A phenylalanine on a loop, surrounded by helices, is the landmark of this site on the target, a hemerythrin-like domain-containing protein. Our binder is a nanobody. Every structure and binding outcome here is computed by a prediction model rather than measured.

Target sequence: MAEVIWDNSLLIGVGLIDDQHKIWIDKFNKLASAVECRQGPYQISQTLSFLIDYTDLHFSTEEKHMAASSYHGLAAHKKKHDDLKDTLNELVRDYNEEGAYNALADHINNFLAKWLIDHIKQTDQKFGAFLREKKIEIKE

Starting nanobody: QLQLVESGGGLVQAGGSMRLSCAASGSISGYVMGWHRQAPGKQRELVAAILYGVTLYDDSVKGRFTISRDNTKNTVYLQMNSLKVEDTAVYYCAREGFGGGGGKYWGQGTQVTVSS

Here is the predicted structure of the unmutated complex.
Amino acid sequence: MAEVIWDNSLLIGVGLIDDQHKIWIDKFNKLASAVECRQGPYQISQTLSFLIDYTDLHFSTEEKHMAASSYHGLAAHKKKHDDLKDTLNELVRDYNEEGAYNALADHINNFLAKWLIDHIKQTDQKFGAFLREKKIEIKE
Amino acid sequence: QLQLVESGGGLVQAGGSMRLSCAASGSISGYVMGWHRQAPGKQRELVAAILYGVTLYDDSVKGRFTISRDNTKNTVYLQMNSLKVEDTAVYYCAREGFGGGGGKYWGQGTQVTVSS
Repeated sequence: MAEVIWDNSLLIGVGLIDDQHKIWIDKFNKLASAVECRQGPYQISQTLSFLIDYTDLHFSTEEKHMAASSYHGLAAHKKKHDDLKDTLNELVRDYNEEGAYNALADHINNFLAKWLIDHIKQTDQKFGAFLREKKIEIKE
Repeated sequence: QLQLVESGGGLVQAGGSMRLSCAASGSISGYVMGWHRQAPGKQRELVAAILYGVTLYDDSVKGRFTISRDNTKNTVYLQMNSLKVEDTAVYYCAREGFGGGGGKYWGQGTQVTVSS
């Protein structure tokens, strides 16, 4: 089972966003577990929907604060967000075709886990550093 | 049987550019496609991967290499810029997968040699 284990190297130093990253990882791990345990199509579809909904919420939260703080990297960051959201929607469409089970498991275990970690460490942490440099605090 | 055929390799000077192509005999839509490389005496390592529009890169190639795909041609590309001698390797295209019905498929590889 591909499981993303939280550790403090994933902290960006913004309490709201760090809390959301923990929940986002939990949603990912639940989907990965559902696929590995070969739960029924309804359960996997629901778990995938929970991940998609939370991804939307999380990305919207980041983009809102990037815009409010005039973060110079918003456009590039949003592009990465939009690409992932589009990919997750395509995965839902392909999953509804019965022949995508192995591809979905492969996507979770090898690609999405690595992407998620890299996005936090290499993209979100830059936003965190920007906020610290500008002494901007996010309280929402 | 999915077949993957790489092309575009060869000799290039350091600092130069090269584009690799991987033609698939069947649909690659919905699968993670990847480029791996194996340098002399080293193990094969993932260089880049793509799923729809989302990409992932090894740190050693970030900013220099770009993976892309054309689903209408069932083809995956690797654009390599600012090449270094350390990029010298056999480059393999792969459709990523695990055992059972979704096993991993490899191309035959194409040699990339970067001269100083």

Numbering runs sequentially along each chain, not by an antibody scheme. The landmark is target Phe111, and at the start the binder meets it with Val32 from its first binding loop, CDR1, and Ala49, Leu51, Val54 and Leu56 from CDR2.

## Design 1: Position 32

What is the likely effect of the binder mutation Val32→Ile in CDR1?

Result: Likely a loss in binding. Val32 rests against target His107 and Phe111, whereas the isoleucine version cannot be placed reliably. Isoleucine is just one carbon larger, which suggests that space here is tight. We keep valine.

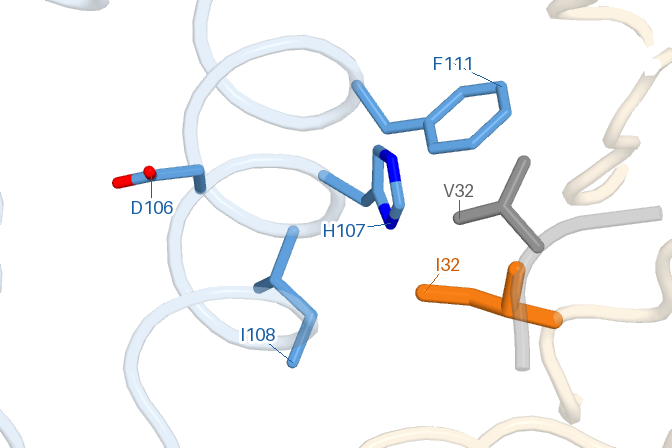
Val32→Ile near target His107 and Phe111, with the old side chain gray, the new one orange and target residues blue. Only one of the repeated predictions is pictured each time, with dashes for its possible hydrogen bonds; the text follows the consensus of the predictions, so the two can differ.

## Design 2: Positions 56 and 101

Briefly, what do Leu56→Tyr in CDR2 and Gly101→Gln in CDR3 do to binding?

Result: They are predicted to impair it greatly. Leu56 lies against target Phe111, Lys114 and Trp115, while Gly101 only grazes target Asn102. With both mutated, no dependable arrangement emerges. Tyrosine may crowd the aromatic rings, or glutamine may restrict the loop, but we cannot separate the two. Neither is kept.

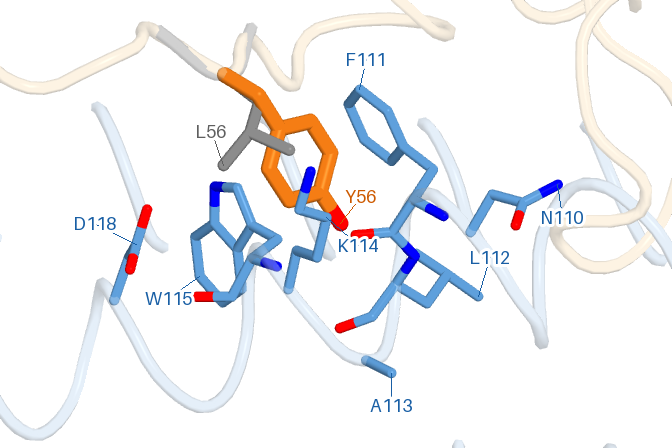
Leu56→Tyr laid onto the earlier design's pose, near target Phe111, Lys114 and Trp115.

## Design 3: Position 30

True or false: Gly30→Lys in CDR1 would impair recognition of the target?

Result: False; recognition is predicted to improve. Glycine offers only a backbone hydrogen bond to target His107. Lysine keeps it, lies along target Asp94, and forms salt bridges with Asp94 and Glu98. A long, positive side chain seems well matched to this acidic patch. This becomes the best design so far.

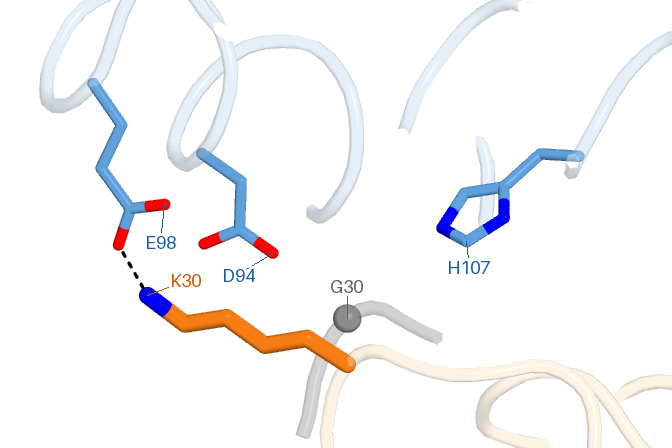
Gly30→Lys with target Asp94, Glu98 and His107.

## Design 4: Positions 30 and 49

Is binding gained or reduced with Lys30→Gly in CDR1 and Ala49→Val in CDR2?

Result: Sharply reduced, in the prediction. Glycine gives up the salt bridges to target Asp94 and Glu98, and the binder's placement becomes uncertain. Design 3 tells us to expect a cost from that reversal. Valine may add to it by crowding target Phe111, where alanine fits. Lys30 and Ala49 stay.

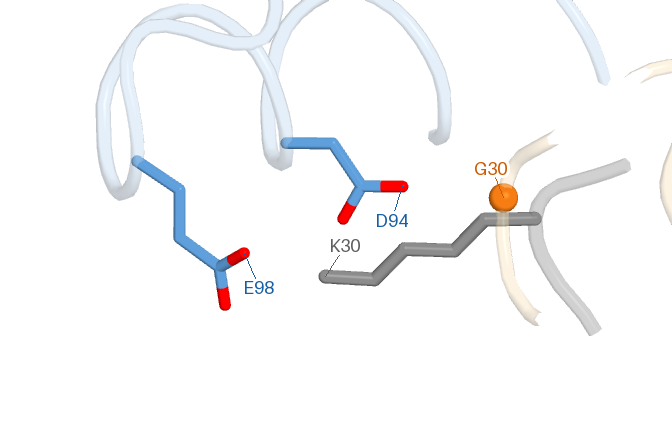
Lys30→Gly with target Asp94 and Glu98.

## Design 5: Position 56

Should we welcome Leu56→Asn in CDR2, or worry about it?

Result: Worry, since binding is predicted to worsen greatly. Leucine's contacts with target Phe111, Lys114 and Trp115 give way to an uncertain complex. Asparagine is similar in size but polar, so this patch probably prefers a hydrocarbon side chain. The loss with the larger tyrosine, although confounded, suggests shape matters too. We keep leucine.

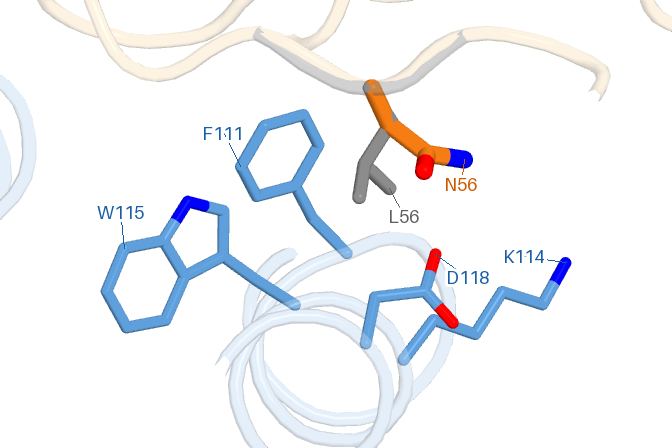
Leu56→Asn laid onto the earlier design's pose, near target Phe111, Lys114, Trp115 and Asp118.

## Design 6: Positions 55 and 98

What should we expect from Thr55→Tyr in CDR2 with Phe98→Tyr in CDR3?

Result: Likely a loss in binding. Thr55 skims target Phe111 and Trp115, and Tyr55 skims only Phe111. Phe98 makes a backbone hydrogen bond to target Asp106, whereas Tyr98 lies against target Leu91, Tyr95 and Ile108. The whole binder sits differently, so these contacts are not simple additions to the old interface. We discard the pair without knowing which is responsible.

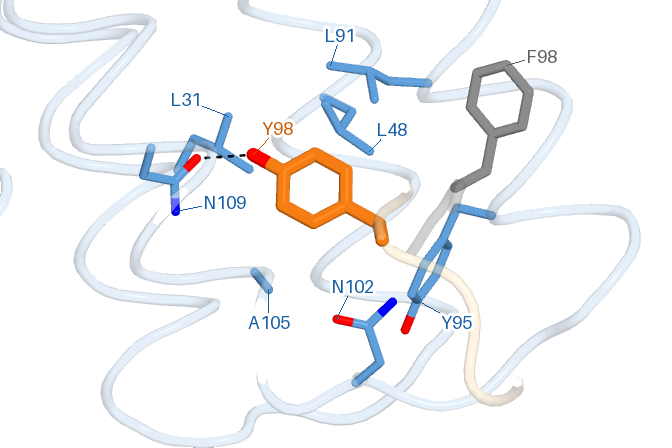
Phe98→Tyr near target Leu91 and Tyr95, with the old binder laid onto the new pose.

## Design 7: Position 54

In short, what does Val54→Ala in CDR2 do to binding?

Result: It improves predicted binding. Valine touches target Asp83, Leu84, Thr87, Phe111 and Trp115, and alanine lets go of Asp83 and Trp115. In exchange, the backbones of binder Leu51, Gly53 and Ala54 gain hydrogen bonds to Thr87, and Leu51 reaches target Leu91. The smaller side chain probably lets the loop settle closer to the helix. Ala54 joins Lys30 in the best design so far.

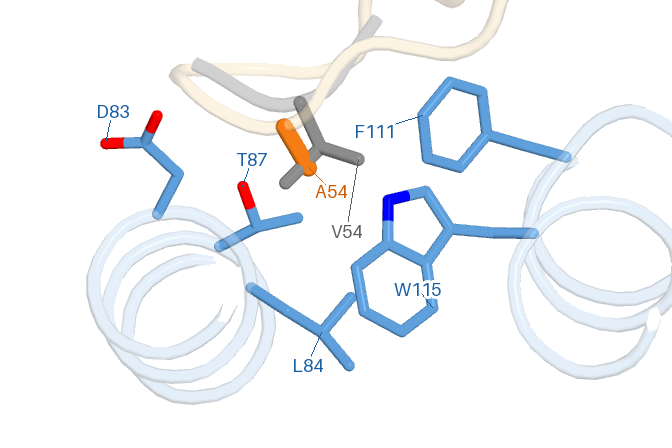
Val54→Ala with target Asp83, Leu84, Thr87, Phe111 and Trp115.

## Design 8: Positions 97 and 100

True or false: Gly97→Tyr and Gly100→Val in CDR3 would impair recognition?

Result: True, and the predicted loss is large. Gly97 bonds through its backbone to target Asn110, and Gly100 brushes target Asn102. The mutant finds no convincing position. Glycine permits turns that other residues resist, so either mutation could distort the loop. Both glycines stay.

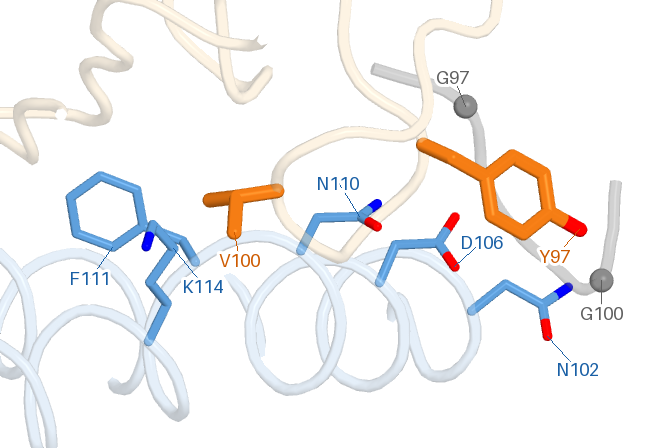
Gly97→Tyr and Gly100→Val laid onto the earlier design's pose, near target Asn102, Asp106 and Asn110.

## Design 9: Positions 53 and 104

Is binding gained or reduced with Gly53→Ala in CDR2 and Lys104→Phe in CDR3?

Result: Gained, by a wide predicted margin. Ala53 keeps the backbone hydrogen bond to target Thr87 and adds contact with Asp83. Lys104 has no lasting partner, whereas Phe104 leans on target Asn110. Binder Glu96 also gains contact with target Asp106 and hydrogen bonds to His107. Both loops appear to fit more snugly, so neither mutation can claim the credit alone. We carry both forward.

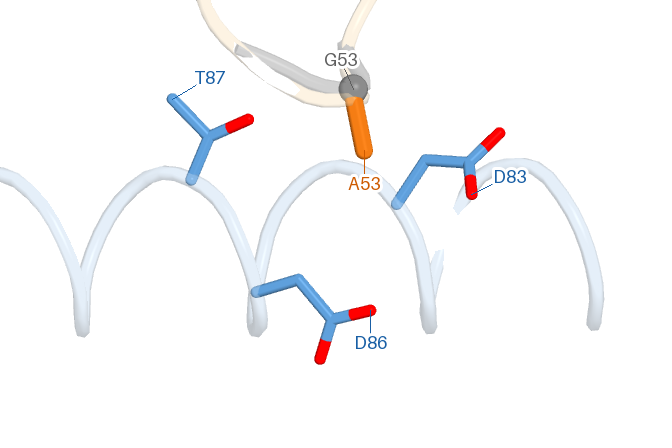
Gly53→Ala with target Asp83, Asp86 and Thr87.

## Design 10: Positions 52 and 53

Are Tyr52→Ser and Ala53→Gly in CDR2 cause for hope or for concern?

Result: Concern, as predicted binding falls steeply. Tyr52 spreads over target Thr87, Glu90 and Leu91 and hydrogen-bonds to Asp94, while Ala53 meets target Asp83 and Thr87. The mutant docks differently, with Ser52 grazing the target's Asp53 and the backbone of binder Gly53 bonding to it. Trimming the loop may remove what holds it in place. Neither mutation is kept.

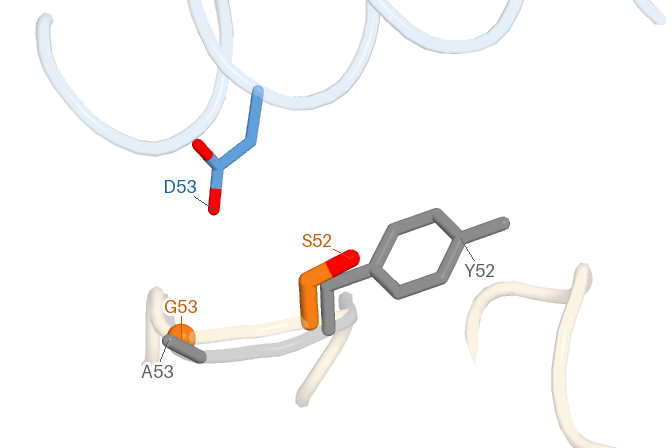
Tyr52→Ser and Ala53→Gly near target Asp53, with the old binder laid onto the new pose.

## Design 11: Position 50

What is the likely effect of Ile50→Leu in CDR2?

Result: Likely a large loss in binding. Ile50 hardly meets target Phe111, yet the leucine version has no trustworthy placement. The contacts do not explain this, though isoleucine might support the loop's shape. It stays.

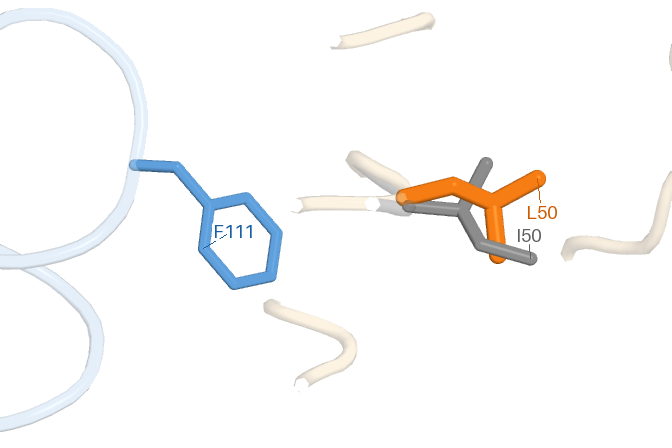
Ile50→Leu laid onto the earlier design's pose, near target Phe111.

## Design 12: Position 52

Briefly, what does Tyr52→Ser do on its own?

Result: It severely impairs predicted binding. The ring's contacts with target Thr87, Glu90 and Leu91 disappear, as does the bond to Asp94, and the relocated serine only brushes target Asp53. This mutation is thus enough for a large loss even with binder Ala53 present. Serine has a hydroxyl but presumably lacks the necessary reach and surface. We keep tyrosine.

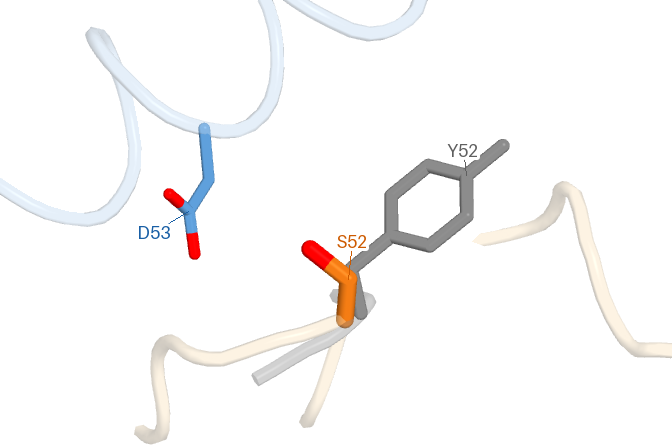
Tyr52→Ser near target Asp53, with the old binder laid onto the new pose.

## Design 13: Position 55

True or false: Thr55→Ile in CDR2 would impair recognition?

Result: False; predicted recognition stays about level. In the best design so far, Thr55 makes a backbone hydrogen bond to target Trp115, whereas isoleucine only skims Phe111 and Trp115. Both side chains branch close to the backbone, which may make the swap tolerable. With no clear gain, threonine stays.

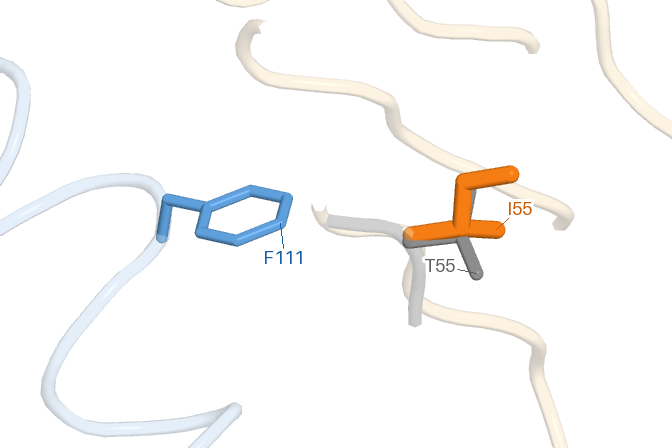
Thr55→Ile with target Phe111.

## Design 14: Positions 32 and 100

Is binding gained or reduced with Val32→Phe in CDR1 and Gly100→Ala in CDR3?

Result: Much reduced, according to the prediction. Phe32 still touches target Phe111, but Ala100 loses glycine's backbone bond to target Asp106. Binder Leu46, Ala49 and Leu51 part from target Lys114, Phe111 and Leu91 respectively, although binder Lys62 and Phe98 gain contact with target Gln122 and Asp106. The ring may wedge the surfaces apart, or alanine may disturb CDR3. We keep neither.

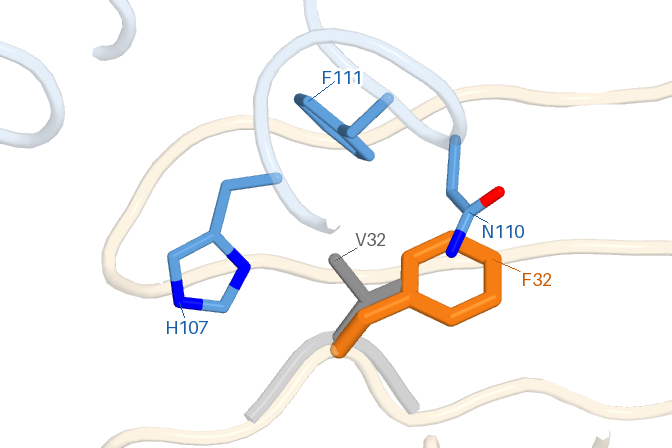
Val32→Phe with target His107, Asn110 and Phe111.

## Design 15: Position 52

Should Tyr52→Arg in CDR2 encourage us or worry us?

Result: It should worry us, because modelled binding is far worse. Arginine does not take over tyrosine's place beside target Glu90 and Asp94. The binder moves, and Arg52 forms salt bridges with target Asp53 and Asp56 and touches target Leu57. Charge pairing elsewhere apparently cannot replace the ring's fit, so tyrosine stays.

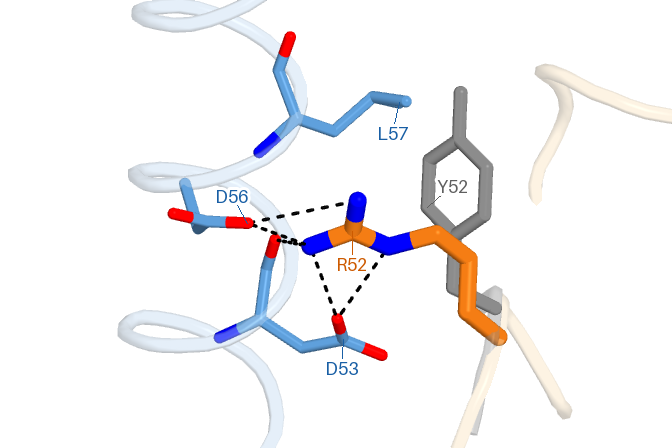
Tyr52→Arg near target Asp53, Asp56 and Leu57, with the old binder laid onto the new pose.

## What does this target want?

The best of the series is Design 9, which carries Gly30→Lys, Gly53→Ala, Val54→Ala and Lys104→Phe. It is predicted to bind far better than the start, with a confidently modelled interface.

Its sequence: QLQLVESGGGLVQAGGSMRLSCAASGSISKYVMGWHRQAPGKQRELVAAILYAATLYDDSVKGRFTISRDNTKNTVYLQMNSLKVEDTAVYYCAREGFGGGGGFYWGQGTQVTVSS

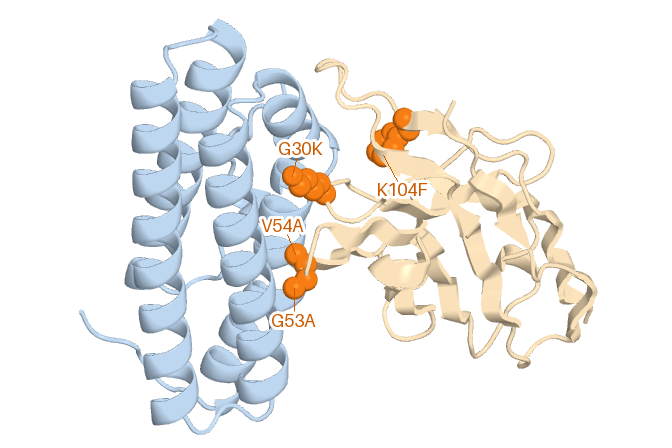
The whole final complex, with the target pale blue, the binder pale orange and the side chains that differ from the start as orange spheres.

The predictions favor a close hydrophobic fit around target Phe111, supplied by binder Val32, Ala49, Leu51, Ala54 and Leu56. Along the neighboring helix, they favor tyrosine at binder position 52, a positive side chain at 30 facing target Asp94 and Glu98, and small residues at 53 and 54 whose backbones reach target Thr87. In CDR3, they favor glycines at 99 to 102 bonding to target Asp106, Glu96 bonding to target His107, and Phe104 against target Asn110, though Phe104 is tested only alongside Ala53.

They argue against serine or arginine at binder position 52, asparagine at 56, leucine at 50 and extra bulk at 32. With less certainty, because the mutations come in pairs, they also discourage enlarging Ala49 or Leu56 and replacing the CDR3 glycines.